Side-chain substitutions in a minibinder against a phage-type beta-lactam repressor

The target was a transcriptional regulator of the phage-type beta-lactam repressor class, or possibly one domain of it: MLNKKLPDSEFKIMKYIWNTGYKTVISKDVADEMEKIYKWKQTTTLTLLLRLTKRGFLASQKIGKHTHYTILIKEKEYLKSETKKLFGGLHNNPLSQLISKLHDKEEVSIDKIDALEKWLRSLQEDEE

The starting design was a minibinder of 64 residues: LNFEGDMAEIVRLFDAGKYGEVISRLKDIVRQVNASDEHEEVKALAREGLNLKIESTEQVKALQ

Structure prediction before any mutation:
């Protein structure tokens, strides 16, 4: 069964967290920002953080009186995974076959074939 | 939203030399991506690959 994409509300939280540049964020800071931008109650944000933790996007740790969340899935990793799902995954999928068949056509410029291969490889691997 | 079946048909059309149909189907997939509820970042990455395939197939078609 394919993983479902994040609901919009959970994606909004992850976008904020990914954009902080930190590996770890505090629940209060996330709740404060979501209330500022979207007018969400703190309890709504805390519920969504729990769902993201259960989905494997975040790991939680209580440090003192505050819950800290560490990023487990990077933004590029998530976006590439969702894009791959549009084309049925990458194991012998038709997308790879179509690119392979272009190699047999001398009419296609080497630059286009290289660009297609780089695009496909980027979906299969995280960039360093 | 899943284009795996569409890609399989596009492979068959390409093998049959029906490049105009390949291009038409790829452009239809782009329209469906644009209209979908996917995250905009996903749409952009998908469009990148689809447009490259359209362009490469146009090169092949031009020599028919």
């Amino acid at each position: 069964m394919l993983n479902k994409k994040l609901p919009d509300s959970e994606f909004k939280i992850m976008k904020y967290i990914w954009n902080t540049g930190y590996k770890t964020v505090i629940s209060k800071d996330v709740a404060d920002e979501m209330e500022k931008i979207y007018k969400w109650k703190q309890t709504t944000t805390l519920t969504l953080l729990l769902r993201l933790t259960k989905r494997g996007f975040l790991a939680s740790q209580k440090i003192g009186k505050h819950t800290h969340y560490t990023i487990l899935i990077k933004e590029k990793e998530y976006l590439k995974s969702e894009t791959k799902k549009l084309f049925g995954g990458l194991h012998n999928n038709p997308l790879s076959q179509l690119i392979s068949k272009l190699h047999d056509k001398e009419e296609v410029s080497i630059d286009k074939i290289d660009a297609l291969e780089k695009w496909l490889r980027s979906l299969q691997e995280d960039e360093e | 939203l899943n284009f795996e079946g569409d890609m399989a048909e596009i492979v068959r059309l390409f093998d049959a030399g029906k490049y105009g149909e390949v291009i038409s189907r790829l452009k239809d997939i782009v329209r469906q991506v644009n209209a979908s509820d996917e995250h905009e970042e996903v749409k952009a990455l998908a469009r990148e690959g689809l447009n490259l395939k359209i362009e490469s197939t146009e090169q092949v078609k031009a020599l028919q």

The site was largely helical. At its centre lay the target's hydrophobic Leu86, Phe87, Pro94, Leu95, Leu98 and Leu102, with Leu116 and Trp119 alongside. The target's Lys5, Lys15, Lys101, Lys105 and Lys112 offered positive charges. The binder met this surface mainly through helices 1 and 3 and the loop leading into each.

All structures and binding outcomes described here were computed, and none was measured. Each variant was made from the template, meaning the best design up to that point, and compared with it. Substituted residues always belong to the binder.

1. Met7 to Phe and Val60 to Leu together improved the modelled interface. In helix 1, Phe7 kept the methionine's contacts with target Phe87 and Pro94 and also reached Leu95. In helix 3, Leu60 stayed against target Lys105 and added Val108. Both larger side chains plausibly covered more nonpolar surface, although their contributions could not be separated. This variant became the template.

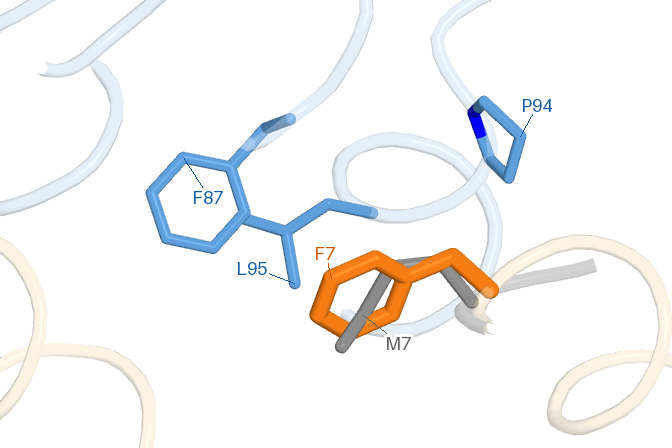
Met7 to Phe beside target Phe87, Pro94 and Leu95, with the old side chain gray, the new one orange and target residues blue. Here and below, any dashes link polar atoms that lie close in one sampled model; the text counts only contacts that most of the models share.

2. Glu41 to Leu was predicted to be very harmful. In helix 3, the glutamate had rested against target Phe11 and Leu79 while forming a salt bridge with Lys15. The variant could not be placed on the target with confidence. Leucine can supply nonpolar contact but cannot pair with a lysine, so the missing charge was a likely cause. The template was retained.

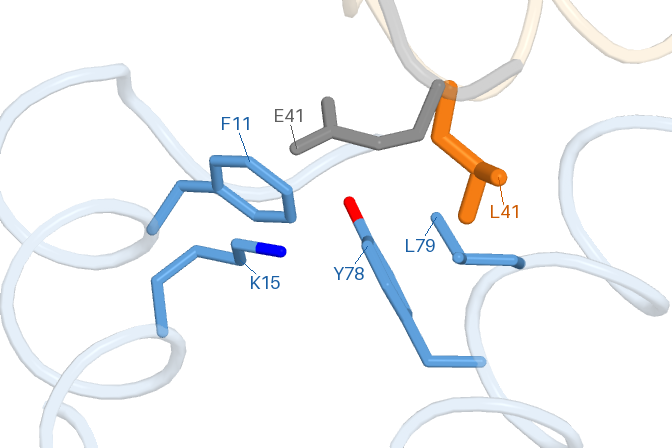
Glu41 to Leu, laid onto the earlier design's pose, near target Phe11, Lys15, Tyr78 and Leu79.

3. Glu4 to Lys with Glu41 to Asp came out behind in the prediction. Lys4, in helix 1, touched target Gly88 and Pro94 just as the glutamate had. Asp41 preserved the salt bridge to target Lys15 and the contact with Leu79, but it lost Phe11 and lay near the like charge of Glu75. The shorter acid may have fitted less well, though the charge reversal at position 4 could also have mattered. Neither substitution was kept.

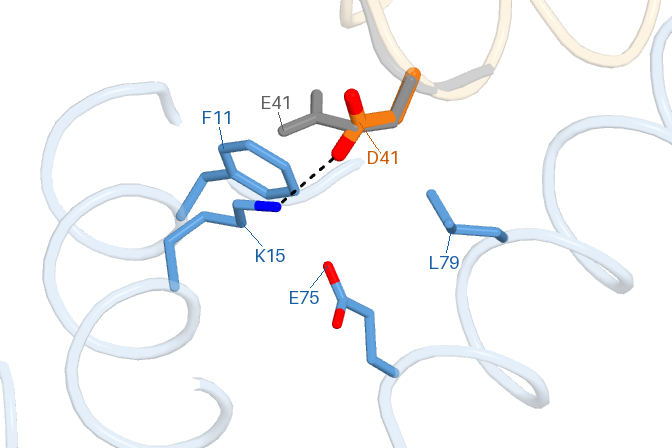
Glu41 to Asp among target Phe11, Lys15, Glu75 and Leu79.

4. Leu52 to Ala was expected to give a weaker binder. From helix 3, the leucine had covered target Ala115 and Leu116, whereas alanine reached only Leu116. Trimming the side chain to a methyl group probably left part of this hydrophobic patch uncovered. Leucine stayed in the template.

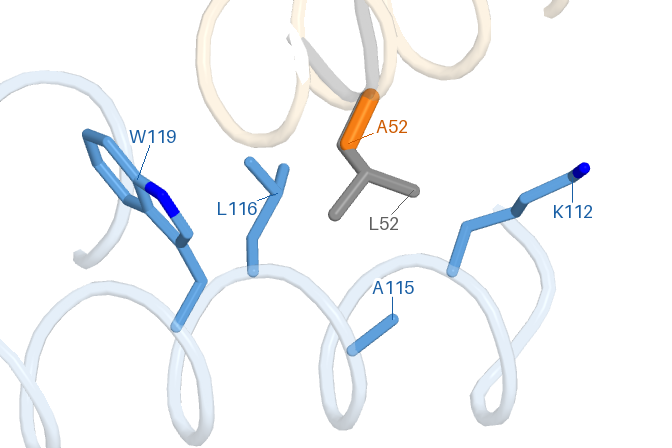
Leu52 to Ala near target Lys112, Ala115, Leu116 and Trp119.

5. With Tyr19 to Phe and Leu60 to Val, the modelled interface deteriorated. Tyr19, in helix 2, had formed a hydrogen bond with target Lys105; phenylalanine, lacking the hydroxyl, only grazed that residue. Returning to Val60 gave up its contact with target Val108, although binder Gln59 now touched it. Either loss could have accounted for the result, and the pair was discarded.

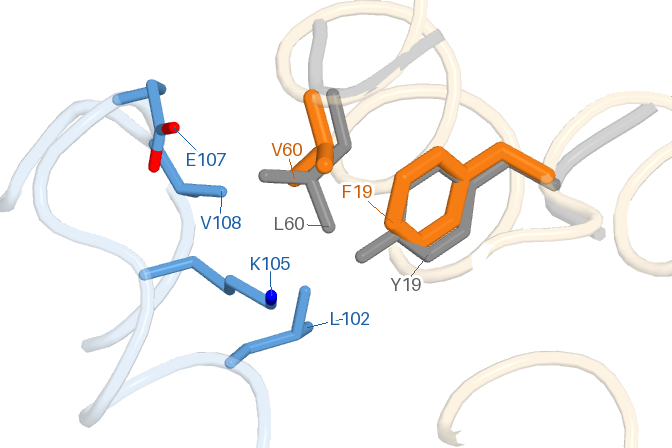
Leu60 to Val and Tyr19 to Phe near target Leu102, Lys105, Glu107 and Val108.

6. Leu45 to Val combined with Glu55 to Gln was predicted to destabilize the complex. Both positions lay in helix 3. Val45 kept the contact with target Thr83 and its own backbone hydrogen bond to Trp119, but no longer met Leu123. The neutral Gln55 still lay against target Lys112 without forming the salt bridge. The lost ion pair was a plausible cost, but its effect was not isolated. The template was unchanged.

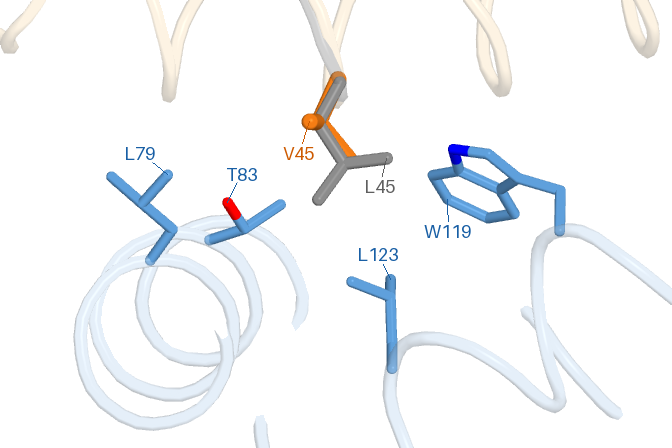
Leu45 to Val near target Leu79, Thr83, Trp119 and Leu123.

7. Val42 to Met and Ser56 to Val fell far behind in the prediction. Within helix 3, Val42 had sat against target Glu82 and Thr83, and Ser56 against Leu102. No reliable binding arrangement emerged for the variant. The longer methionine may have crowded the target helix, or the branched valine may have fitted poorly, but there were no contacts by which to decide. Both were dropped.

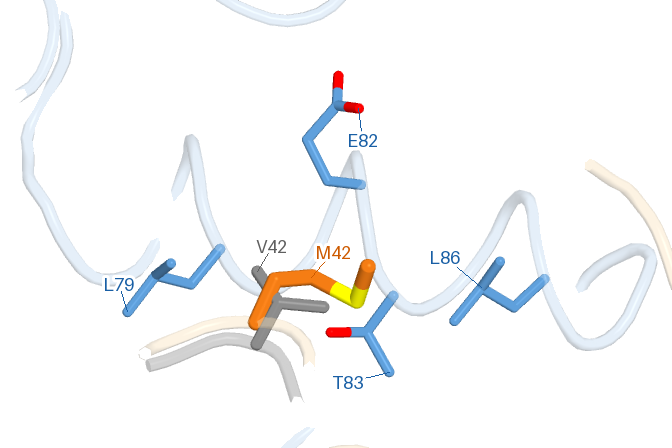
Val42 to Met near target Leu79, Glu82, Thr83 and Leu86.

8. Phe3 to Ala was predicted to be harmful. In the N-terminal loop, Phe3 had pressed against target Leu86 and shared a backbone-to-backbone hydrogen bond with it. Alanine made no lasting contact, and binder Glu4 also lost touch with target Gly88. Since alanine has the same backbone groups, the aromatic ring had probably held the loop where that bond could form. Phe3 was retained.

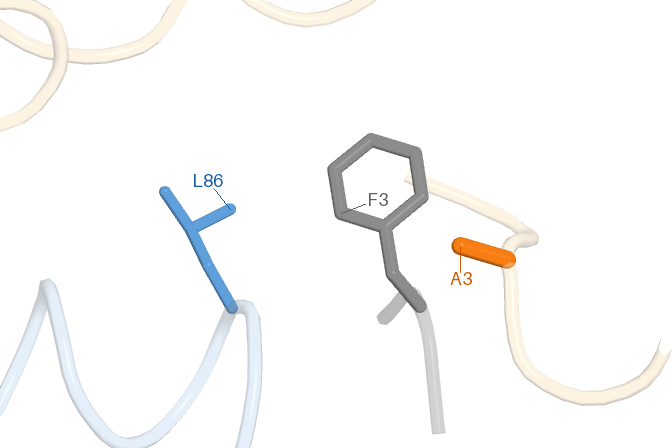
Phe3 to Ala beside target Leu86.

9. Leu45 to Ile was predicted to be helpful. Isoleucine preserved the contact with target Thr83 and the backbone hydrogen bond to Trp119, while losing Leu123. The contacts did not explain the gain. They matched those of valine in variant 6, which suggested that losing Leu123 was not in itself what had set that variant back. Ile45 entered the template.

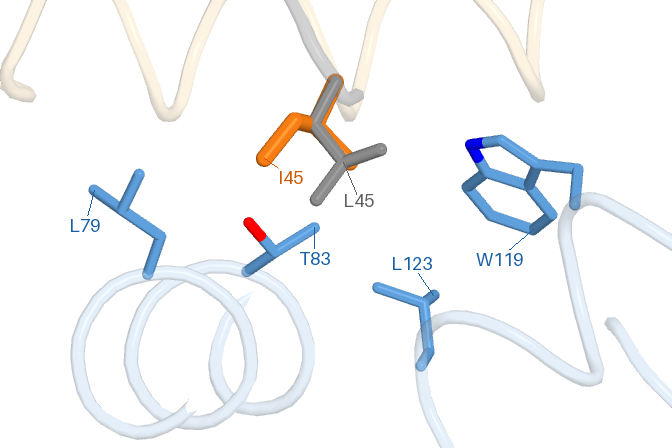
Leu45 to Ile near target Leu79, Thr83, Trp119 and Leu123.

10. Leu52 to Glu gave a weaker binder in the prediction. The glutamate formed a salt bridge with target Lys112 and still touched Leu116, but it lost Ala115, as alanine had. The new ion pair apparently did not repay the loss of hydrophobic cover. Taken together, the two substitutions pointed to a need for nonpolar bulk here, and Leu52 remained.

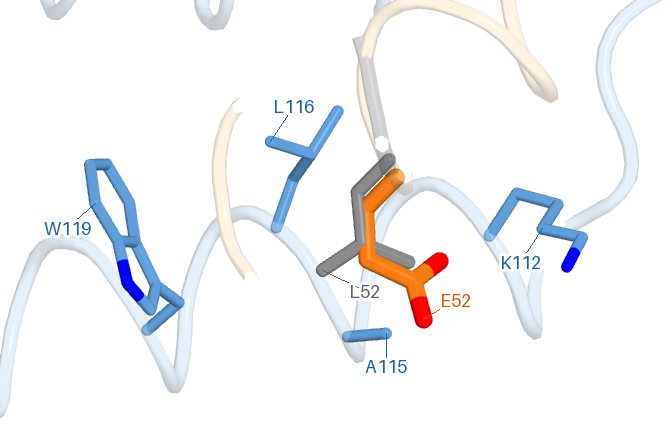
Leu52 to Glu near target Lys112, Ala115, Leu116 and Trp119.

11. Val42 to Glu with Glu48 to Arg was predicted to destabilize the complex severely. The variant had no dependable position on the target. Glu42 would have put an acid beside target Glu82, while Arg48 reversed the charge of a helix 3 residue that had leaned on target Trp119. Both longer replacements for Val42 had now accompanied large predicted losses, hinting at limited room, although neither was tested alone. The template stood.

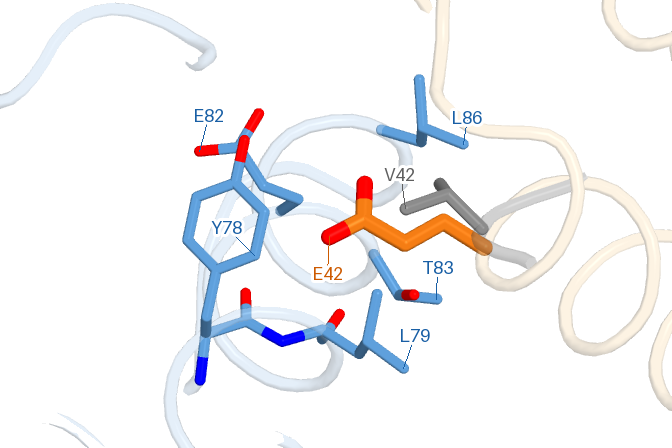
Val42 to Glu, laid onto the earlier design's pose, near target Leu79, Glu82, Thr83 and Leu86.

12. When Val11 to Glu was paired with Glu41 to Leu, the modelled interface deteriorated sharply. Again the binder could not be confidently positioned. In helix 1, Val11 had faced target Pro94 and Leu98, an unpromising environment for a charge. However, Leu41 alone had produced a similar result in variant 2, so little could be concluded about position 11. Neither substitution was adopted.

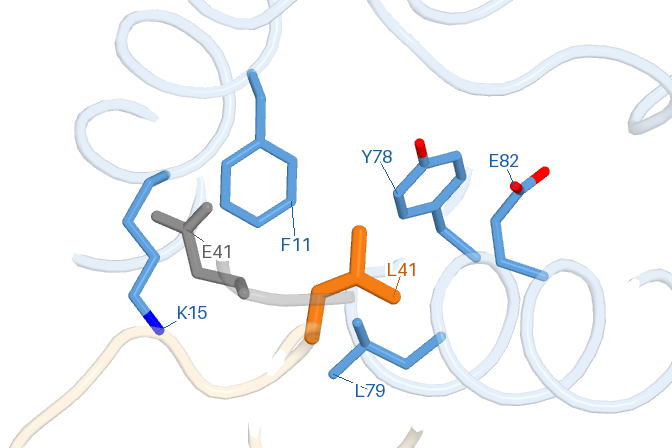
Glu41 to Leu near target Phe11, Lys15, Tyr78, Leu79 and Glu82.

13. Lys53 to Met and Ser56 to Leu came out far ahead in the prediction. These residues lay about a turn apart in helix 3. Lys53 had touched target Leu98 and Leu116 and donated a hydrogen bond to the Leu98 backbone. Methionine gave up that bond but extended the packing to target Leu95 and Trp119. Where Ser56 had met only target Leu102, leucine also engaged Val108, Lys112, Ile113 and Leu116. Replacing a charged and a small polar side chain probably filled this hydrophobic region more completely, with the credit belonging to the pair. The variant became the template.

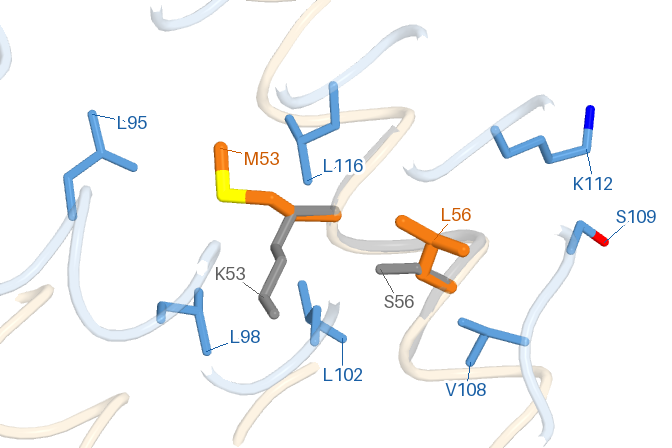
Lys53 to Met and Ser56 to Leu among target Leu95, Leu98, Leu102, Val108, Lys112 and Leu116.

14. Leu1 to Gly together with His39 to Trp was expected to weaken binding. At the N-terminus, glycine lost the contact with target Leu86, which binder Asn2 picked up, and binder Glu4 lost target Gly88. In the loop before helix 3, Trp39 kept the histidine's contacts with target Lys5, Phe11 and Tyr78, including the hydrogen bond to Tyr78, and added Asp8. A looser terminus or an awkwardly large ring might have been responsible, but the contacts did not settle it. The pair was set aside.

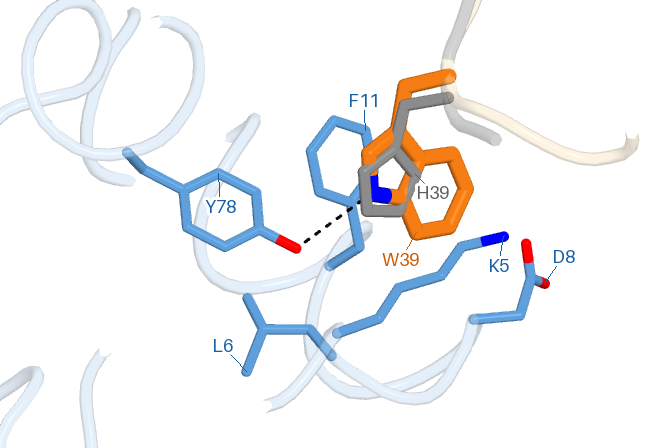
His39 to Trp near target Lys5, Asp8, Phe11 and Tyr78.

15. Asp28 to Glu was predicted to be harmless. This helix 2 position made no persistent contact with the target in either form. Lengthening an acid away from the interface would be expected to matter little, and the template kept Asp28.

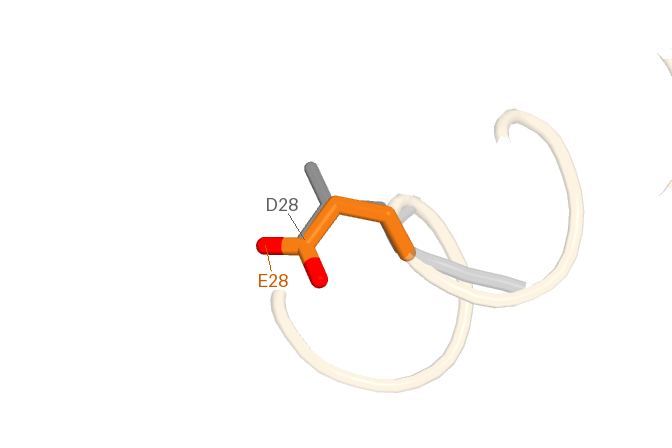
Asp28 to Glu, with no target residue close enough to be drawn.

16. Ile45 to Val and Leu56 to Phe came out behind in the prediction. Val45 made the same contacts as isoleucine. Phe56 gained target Lys105 and Ser109 but lost Leu116. Nearby, binder Met53 lost target Leu98, and both the contact of binder Leu52 and the salt bridge of binder Glu55 with target Lys112 disappeared. The ring may have been too bulky to let its neighbours settle, although Val45, also present in variant 6, could have contributed. Neither was carried forward.

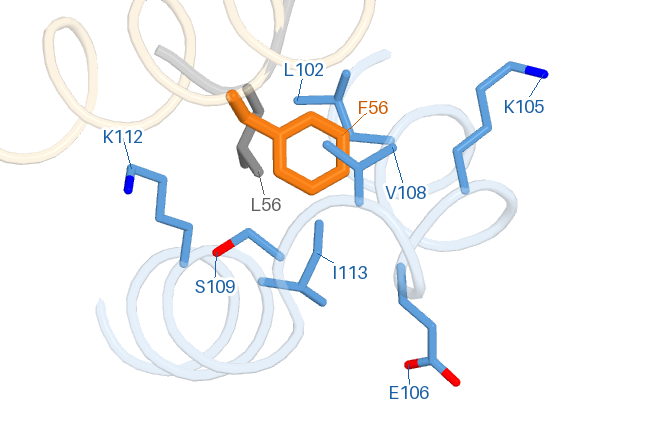
Leu56 to Phe near target Leu102, Lys105, Val108, Ser109, Lys112 and Ile113.

17. Glu38 to Lys left the modelled interface about the same. In the loop before helix 3, lysine still touched target Leu86 and removed the like-charge encounter with target Glu82. Binder Ile45 gained target Leu79, but binder Asp37 lost its salt bridge with target Lys5. These effects may have cancelled, or each may have been minor. The template kept Glu38.

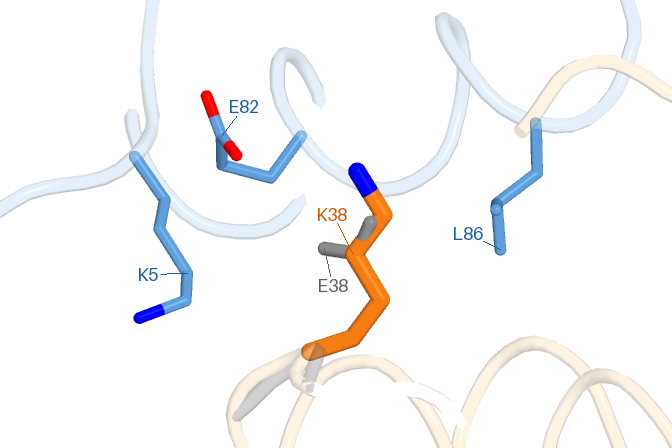
Glu38 to Lys near target Lys5, Glu82 and Leu86.

18. Leu1 to Gln made little difference to predicted binding. The leucine had rested on target Leu86, whereas glutamine merely brushed Lys85 and Leu86. This terminal contact therefore seemed to contribute little, unlike that of nearby Phe3. Leu1 was left in place.

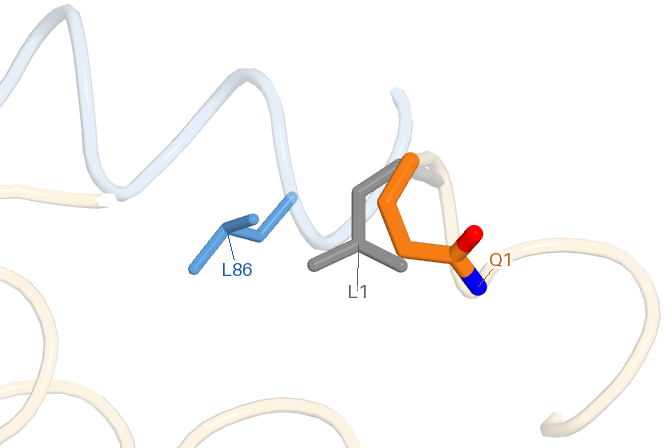
Leu1 to Gln beside target Leu86.

19. Gln59 to Glu with Leu60 to Ile drew level with the template in the prediction. Late in helix 3, Glu59 kept the hydrogen bond to the backbone of target Ser109 and exchanged a contact with Val108 for a salt bridge with Lys112. Ile60 touched target Lys105 and Val108 as leucine had. The extra ion pair may have offered little because binder Glu55 already paired with that lysine. The template was not replaced.

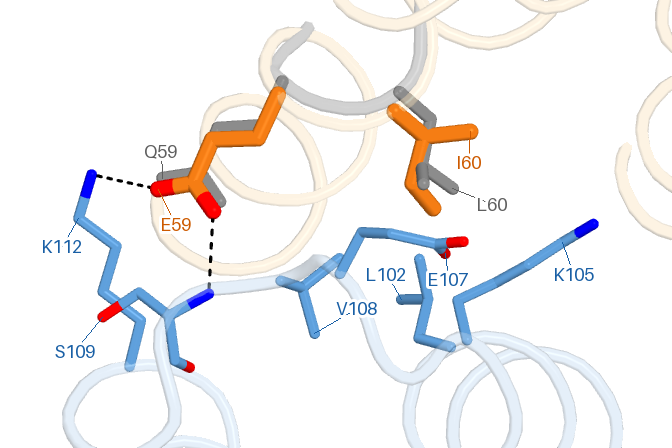
Gln59 to Glu and Leu60 to Ile near target Lys105, Val108, Ser109 and Lys112.

The best design overall was variant 13, which came out far ahead of the start in the prediction and had a confidently modelled interface. It carried Met7 to Phe, Leu45 to Ile, Lys53 to Met, Ser56 to Leu and Val60 to Leu: LNFEGDFAEIVRLFDAGKYGEVISRLKDIVRQVNASDEHEEVKAIAREGLNLMIELTEQLKALQ

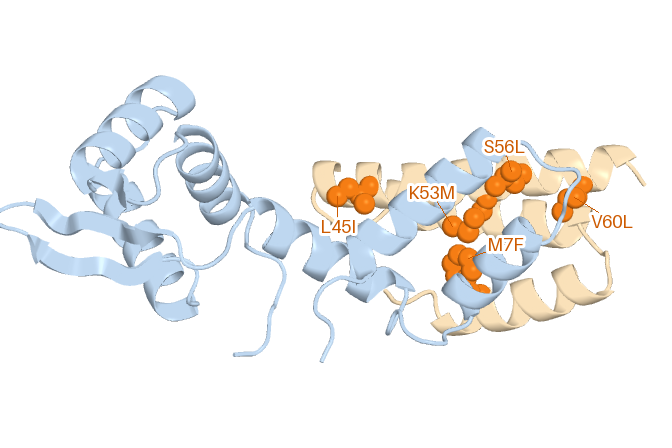
The final complex, with the target pale blue, the binder pale orange and the side chains that differ from the start as orange spheres.

For this target, the predictions favored well-fitted hydrophobic side chains across the centre of the site. Binder Met53 and Leu56, as a pair, brought the largest gain, covering the surface from target Leu95 to Trp119. They were supported by binder Phe7 against target Phe87, Pro94 and Leu95, and by binder Leu60 against target Val108, where isoleucine also appeared acceptable. Binder position 52 called for nonpolar bulk, position 45 did best with isoleucine, and Phe3 seemed to anchor the N-terminal loop on target Leu86.

Around this core, the predictions favored keeping polar partners for the target's lysines. The clearest case was binder Glu41 with target Lys15. The evidence for binder Glu55 with target Lys112, and binder Tyr19 with target Lys105, came only from paired substitutions. Binder positions 1, 28 and 38 tolerated some change, but extra salt bridges from positions 52 and 59 brought no predicted gain.

The substitutions most clearly disfavored were leucine at binder position 41, alanine at 3, and alanine or glutamate at 52. On less direct evidence, the predictions also argued against long side chains at 42, valine at 45 and an aromatic ring at 56.